The target is the ribonuclease P/MRP 25 kDa subunit from Percomorphaceae.

Target sequence: MRVKEGSKIRNLLQFASDRMQGEGDSTRTAVRQVVFTGSGRGITKTITCVEILKRKVEGLHQLSKLYFKTVNEIWESPQQEAAALTVETTVPAICILLSKDPLDPQEPGYQPPHPQCS

Starting antibody Fv, with heavy (H:) and light (L:) chains each numbered sequentially: VH: QVQLVQSGAEVKKPGASVKLSCKASGYYFSETYINWVRQAPGQGLEWIGRILVGLGIPSYAQKFQGRATLTADESTSTAYMELSSLRSEDTAVYFCARDDLDSDYSLLDYWGQGTLVTVSS VL: DIQMTQSPSSLSASVGDRVTITCRASQSISYDLNWYQQKPGKAPKLLIYAASTLQSGVPSRFSGSGSGTDFTLTISSLQPEDFATYYCQQTLSEPWTFGQGTKVEIK

Structure prediction before any mutation:
């Protein structure tokens, strides 16, 4: 799931929670993993979504990786003339895996399930 | 432009192993799954497994658990599949395919050209 | 594992015909169903995901419908380039499983 600055946390959480718990359809097989990604100003929302989901769904293992990526921004001419300008920009990004199945606790960025039980 | 280019055809004897490669370009390799799917001659498609590239976490169909090993090298944008203890039933075209993490659903939007692996005595 | 059963296994049709292919899952998969087209000697091509969402660049004559266990791919007016084998795939539960395929042939 890609999290952007304009994303609504409630909608992302409802979708992810329903997918992981099978709510709304008792015959559904629940998924065992969900991945959240976000970059730039979306990183804070990505982390927020993940922390809230970990409280809604028990037993989630977490693995997170921070990195940088280069993106091309298209800058349009203010005079409505020819080609748009492409500018390379480096932004921070995060990828977070939440899993019902155990993950390698030796991996950098591993977090065990929510501490209420530990 | 998204592109997945696979390694060339392989001929192996029963009991051997094969390691196939899938080189990605035109997108952020680390922000995807790479799936592996095979197709025996005249047959349908069979999912082997996938790897979450950026985190290096594979998953496998149980049929291939213990025989298949999925890896990825982010520095070369290349995914690998190794299949051990080959049998004649493993003769197939092996595809790699991208699942873009931007979608809320799992899907295979770009595929490699396929690699034929032939296992014969 | 979730089994996917396609019907028919093959069909013959003429250019301009309406073609319907069905796919049945052995248990509910909600909307987690994709459709692929494969021509001989080529990799599969994604047509539809999430049961009914058309992939970018796919002609609007392709449509998908259904949810739960029963799904349909429809080609409203068959074109010469549409003669191929079509596969459904479920992506709710690993292993991702495919239908056995439906071959669409020239009549």

All structures and changes in binding described here are computed by a model, not measured.

## Candidate 1: H:Leu52 to Val

H:Leu52, in CDR-H2, rests against target Leu97. With valine there, the antibody is predicted to bind more weakly, so the starting sequence remains the working design. No reliable binding arrangement emerges; the shorter side chain may fail to reach its hydrophobic partner.

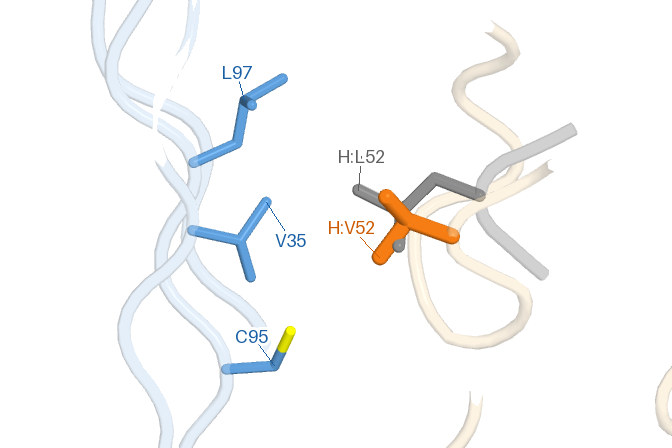
H:Leu52 to Val, with the old side chain gray, the new one orange, and target Val35, Cys95 and Leu97 blue. These views use one predicted model apiece and draw its polar contacts as dashes; the discussion ignores those that don't recur across predictions.

## Candidate 2: L:Asp32 to Asn, L:Thr91 to Leu

L:Asp32 in CDR-L1 forms a salt bridge with target Arg19, which L:Thr91 in CDR-L3 only grazes. Predicted affinity is lower, and both substitutions are dropped. The new contacts are uncertain. Removing the charge opposite the arginine is a plausible cause, though the bulkier leucine could contribute.

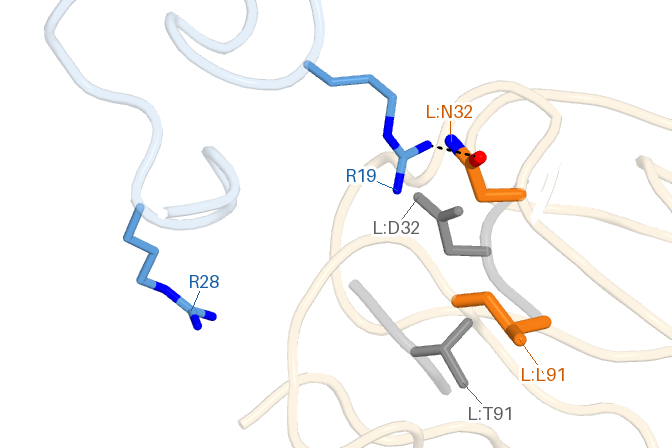
L:Asp32 to Asn and L:Thr91 to Leu, with target Arg19 and Arg28.

## Candidate 3: L:Ser28 to Thr

L:Ser28 in CDR-L1 makes no consistent target contact. Threonine leaves predicted affinity about the same and is not kept. It meets target Thr29, but H:Tyr105 loses contact with target Phe15, perhaps cancelling any benefit.

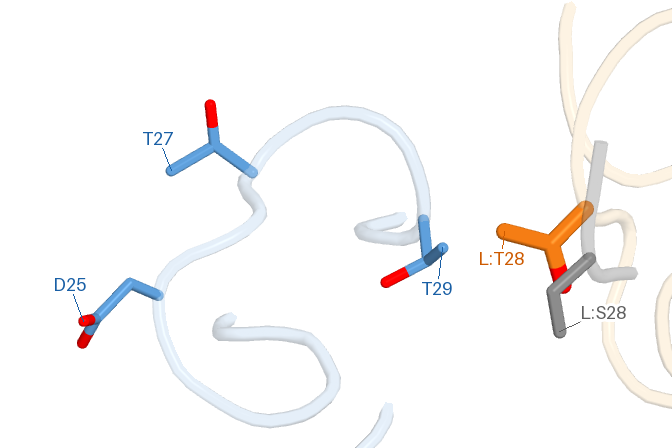
L:Ser28 to Thr, with target Asp25, Thr27 and Thr29.

## Candidate 4: H:Leu101 to Ile, L:Thr91 to Gln

H:Leu101 in CDR-H3 lies against Val35 and Thr37 on a target strand, while L:Thr91 brushes target Arg19. The pair underperforms in silico and is discarded. The model cannot place this antibody confidently. Isoleucine's earlier branching may fit the strand poorly, or replacing L:Thr91, as in candidate 2, may be costly.

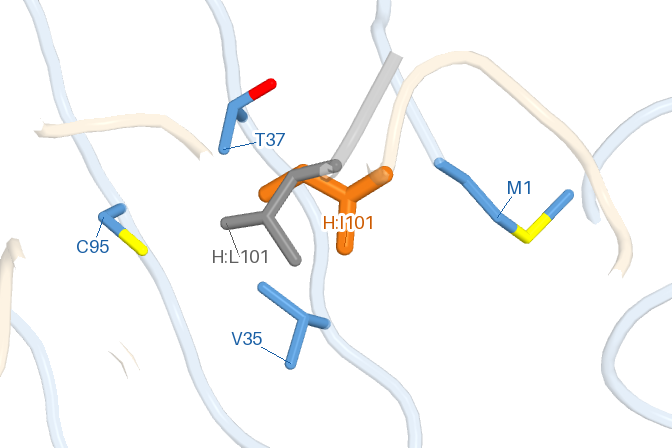
H:Leu101 to Ile, with target Met1, Val35, Thr37 and Cys95.

## Candidate 5: L:Ser30 to Thr

L:Ser30 in CDR-L1 has no stable partner on the target. The substitution is predicted to be tolerated, without a gain, and the working design stands. Threonine only skims target Glu23, probably too lightly to matter.

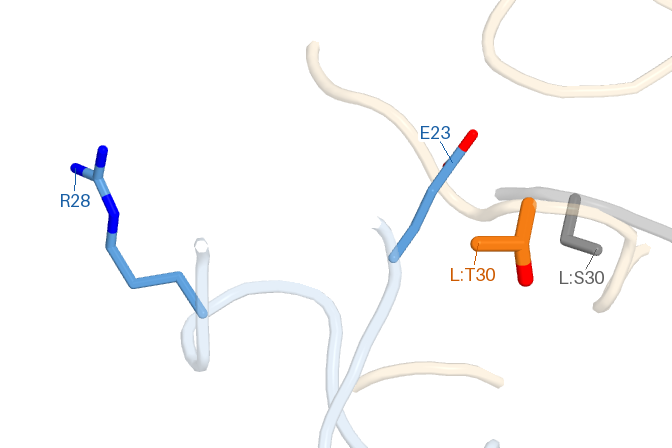
L:Ser30 to Thr, with target Glu23 and Arg28.

## Candidate 6: H:Tyr28 to Phe, H:Asp104 to Ser

H:Tyr28 in CDR-H1 touches target Lys69 and Thr70, hydrogen-bonding to the latter's backbone. H:Asp104 in CDR-H3 contacts target Phe15. This candidate is predicted to bind more tightly and becomes the working design.

Phenylalanine settles against target Tyr67 and Lys69, serine hydrogen-bonds to target Arg19, and H:Asp100 gains a backbone hydrogen bond to target Arg2. Better ring packing, the new hydrogen bonds or both could be responsible.

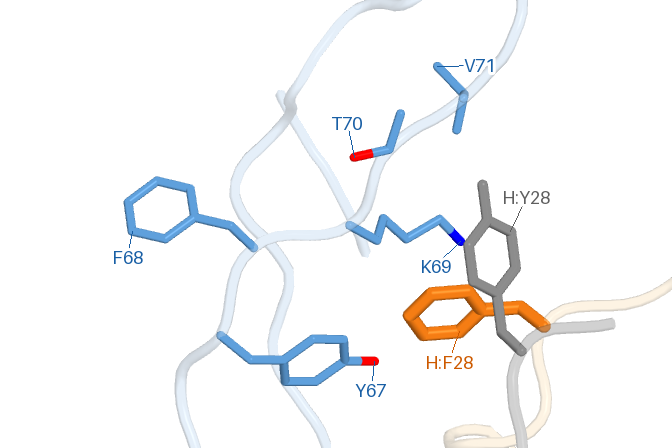
H:Tyr28 to Phe, with target Tyr67, Lys69 and Thr70.

## Candidate 7: H:Gly54 to Asp, H:Ile57 to Asp

In CDR-H2, the H:Gly54 backbone hydrogen-bonds to target Lys65, and H:Ile57 leans on target Leu63. The predicted loss is large, and neither substitution survives. No dependable structure results, but placing carboxylates near a hydrophobic patch likely carries a steep cost in shedding their water.

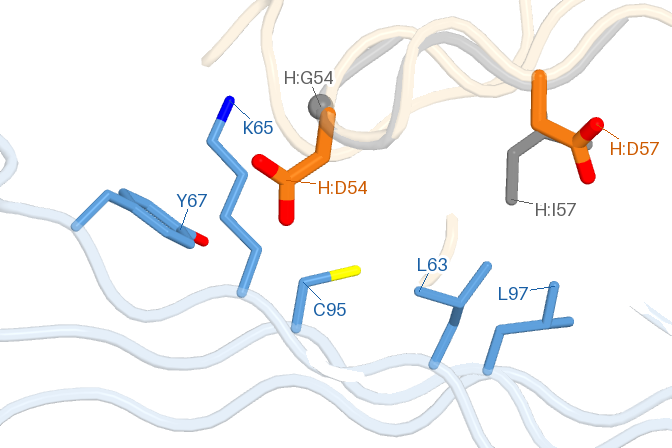
H:Gly54 to Asp and H:Ile57 to Asp, overlaid on the earlier design's pose, with target Leu63, Lys65 and Leu97.

## Candidate 8: H:Phe28 to Lys, H:Glu31 to Phe

Both CDR-H1 residues sit against target Tyr67 and Lys69. H:Glu31 also hydrogen-bonds to that tyrosine and forms salt bridges with target Arg2 and Lys69. Predicted affinity is far lower, so the pair is rejected. The resulting geometry is unclear, but removing a negative charge and adding a positive one probably suits this basic surface badly.

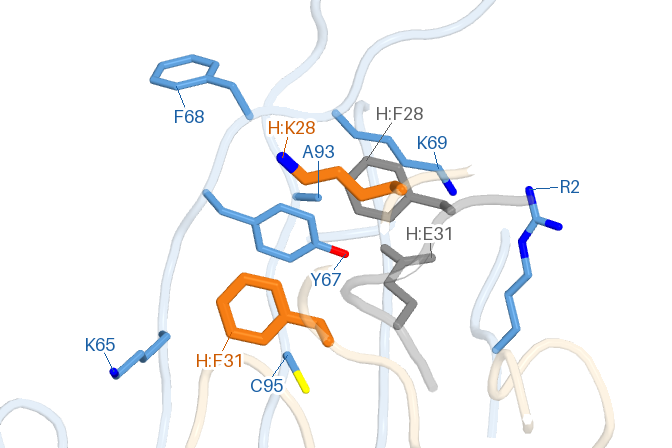
H:Phe28 to Lys and H:Glu31 to Phe, with target Arg2, Tyr67 and Lys69.

## Candidate 9: H:Ile57 to Val

H:Ile57 contacts target Leu63. Valine outperforms it in silico and is carried forward. The smaller side chain meets target Leu97 instead, while H:Asp100 loses its hydrogen bond to target Arg2. Valine may fit the hydrophobic patch more comfortably, though the contacts alone do not explain the gain.

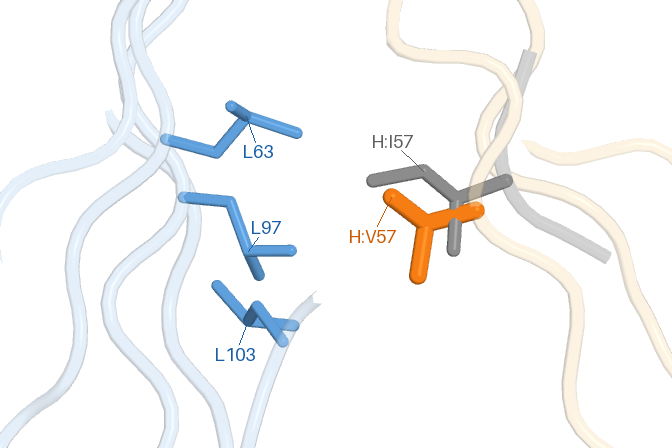
H:Ile57 to Val, with target Leu63, Leu97 and Leu103.

## Candidate 10: H:Ser30 to Leu, H:Tyr33 to Arg

In CDR-H1, H:Ser30 has no lasting target contact, and H:Tyr33 rests on target Val35. The combination is predicted to be advantageous and joins the working design. Leucine reaches target Tyr67, whereas arginine keeps only a glancing contact with target Val35. Added hydrophobic packing is a reasonable explanation, although neither substitution is tested alone.

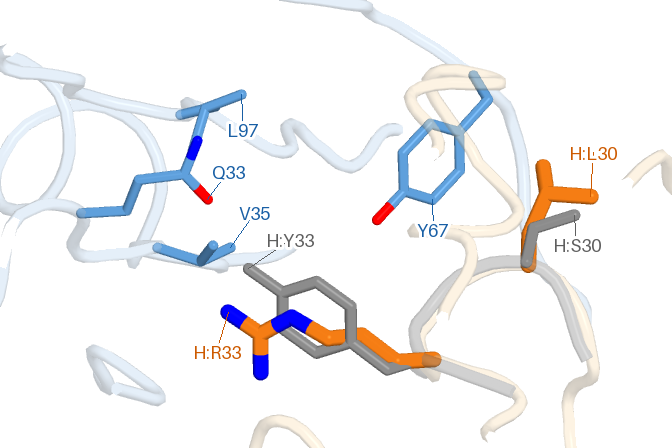
H:Ser30 to Leu and H:Tyr33 to Arg, with target Gln33, Val35 and Tyr67.

## Candidate 11: H:Gly54 to Ala

H:Gly54 engages target Lys65 through its backbone. Alanine brings a predicted gain and is retained. The hydrogen bond persists, and the residue now also touches target Cys95. A methyl group seems to fill a small space without the charge that aspartate brings in candidate 7.

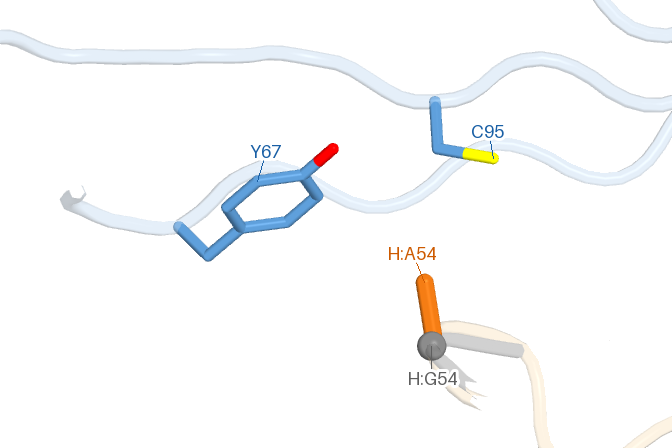
H:Gly54 to Ala, with target Tyr67 and Cys95.

## Candidate 12: H:Phe28 to Thr, H:Leu55 to Gly

H:Phe28 contacts target Tyr67 and Lys69, while H:Leu55 in CDR-H2 nestles among target Leu63, Ser64, Lys65, Cys95 and Leu97. This candidate is predicted to bind much more weakly and is set aside.

Threonine retains only target Tyr67, and glycine scarcely reaches the target leucines. The antibody shifts, gaining some CDR-H1 contacts but losing packing at H:Ala54, H:Val57 and H:Tyr105. Removing a central hydrophobic anchor is a likely cause, though losing the ring may also count.

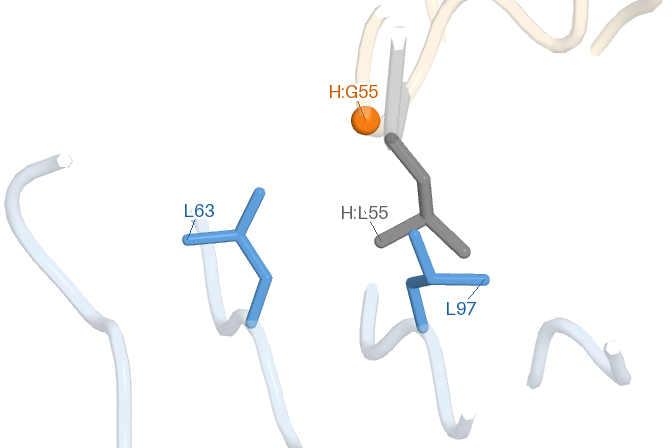
H:Leu55 to Gly, with the old binder overlaid on the new pose, beside target Leu63 and Leu97.

## Candidate 13: H:Leu30 to Ser, L:Leu92 to His

H:Leu30 touches target Tyr67, and L:Leu92 in CDR-L3 touches Thr29 in a target loop. The pair is predicted to be highly damaging and is not adopted. Serine gives up the tyrosine contact, and histidine merely brushes target Arg19 and Thr27. H:Tyr105 also leaves target Phe15 and Arg19. The lost packing apparently outweighs a salt bridge gained between H:Glu74 and target Lys65.

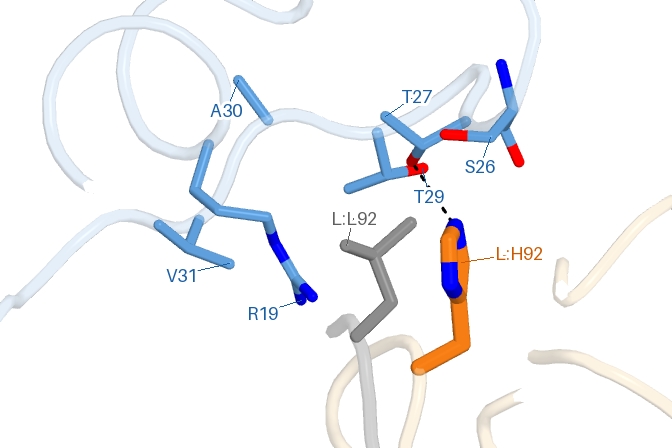
L:Leu92 to His, with target Arg19, Thr27 and Thr29.

## Candidate 14: L:Ser93 to Leu, L:Trp96 to Phe

Neither CDR-L3 residue contacts the target consistently. Predicted affinity is higher, and both substitutions enter the working design.

Leucine lies against target Arg32, while phenylalanine still lacks a steady partner. H:Arg33 gains a hydrogen bond to target Gln33, and H:Glu31 and H:Leu101 pick up target Thr37, although H:Asp102 loses packing against target Arg2. The benefit may come from the leucine directly or from a subtle resettling of the loops.

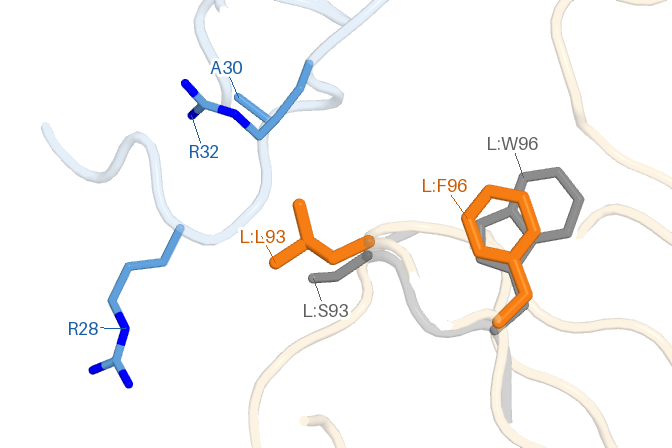
L:Ser93 to Leu and L:Trp96 to Phe, with target Arg28, Ala30 and Arg32.

## Candidate 15: H:Phe28 to Tyr, L:Asp32 to Glu

H:Phe28 rests on target Tyr67 and Lys69, and L:Asp32 pairs with target Arg19. The result is a predicted loss, leaving the working design unchanged. Glutamate preserves the salt bridge. Tyrosine regains its hydrogen bond to the target Thr70 backbone but leaves target Tyr67, and H:Glu31 loses target Thr37. As in candidate 6, ring packing may matter more than that hydrogen bond, though the longer acid could also be responsible.

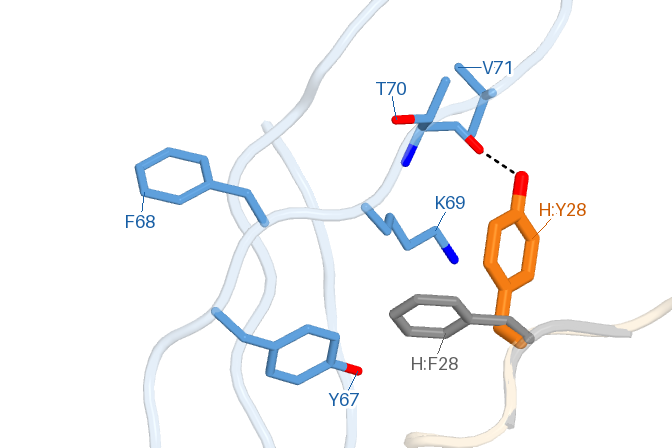
H:Phe28 to Tyr, with target Tyr67, Lys69 and Thr70.

## Candidate 16: H:Tyr105 to Trp

H:Tyr105 in CDR-H3 covers Phe15 and Arg19 on a target helix. Predicted affinity is essentially unchanged, so tyrosine stays. Tryptophan contacts the same residues, suggesting that a larger ring adds little. Elsewhere, H:Asp102 regains packing against target Arg2, while H:Ser104 loses its backbone hydrogen bond to target Arg19.

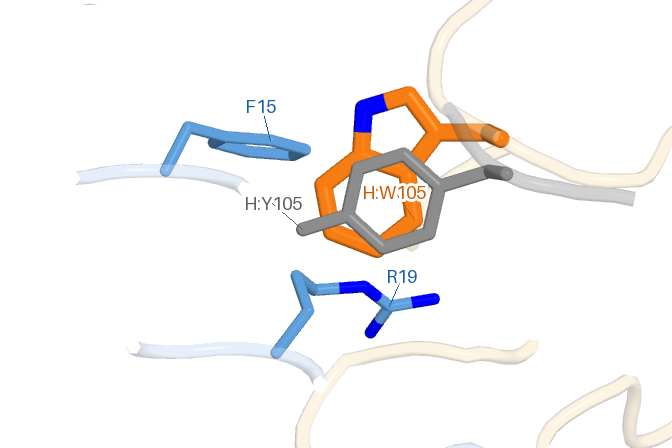
H:Tyr105 to Trp, with target Phe15 and Arg19.

## What the predictions favor

Candidate 14 is the best design overall and is predicted to bind far more tightly than the start. It accumulates the substitutions of candidates 6, 9, 10, 11 and 14.

Final sequence: VH: QVQLVQSGAEVKKPGASVKLSCKASGYFFLETRINWVRQAPGQGLEWIGRILVALGVPSYAQKFQGRATLTADESTSTAYMELSSLRSEDTAVYFCARDDLDSSYSLLDYWGQGTLVTVSS VL: DIQMTQSPSSLSASVGDRVTITCRASQSISYDLNWYQQKPGKAPKLLIYAASTLQSGVPSRFSGSGSGTDFTLTISSLQPEDFATYYCQQTLLEPFTFGQGTKVEIK

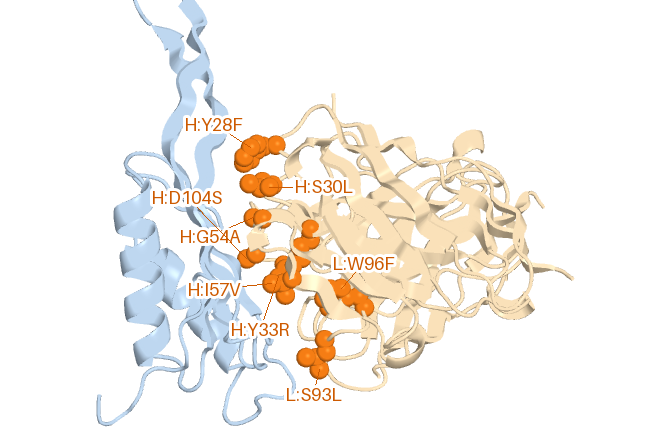
The final complex, with the target pale blue, the binder pale orange, and side chains that differ from the start as orange spheres.

Against the target's strands, the predictions favor hydrophobic side chains. H:Leu52, H:Leu55 and the smaller H:Ala54 and H:Val57 cover the patch around target Leu63, Cys95 and Leu97. H:Leu101 meets target Val35 and Thr37, and H:Phe28 and H:Leu30 meet target Tyr67.

Around this core, they favor acids facing basic residues: H:Glu31 for target Arg2 and Lys69, H:Asp102 for target Arg2, and L:Asp32 for target Arg19. The target helix accommodates a small polar H:Ser104 and either tyrosine or tryptophan at H:105, while L:Leu92 and L:Leu93 suit the target loop bearing Thr29 and Arg32.

The predictions argue against shortening the CDR-H2 leucines, placing acids by the hydrophobic patch, removing salt-bridging acids, or swapping contacting leucines for polar residues. Many of these preferences rest on paired substitutions or on contacts alone, so the clearest individual choices are H:Leu52, H:Ala54 and H:Val57.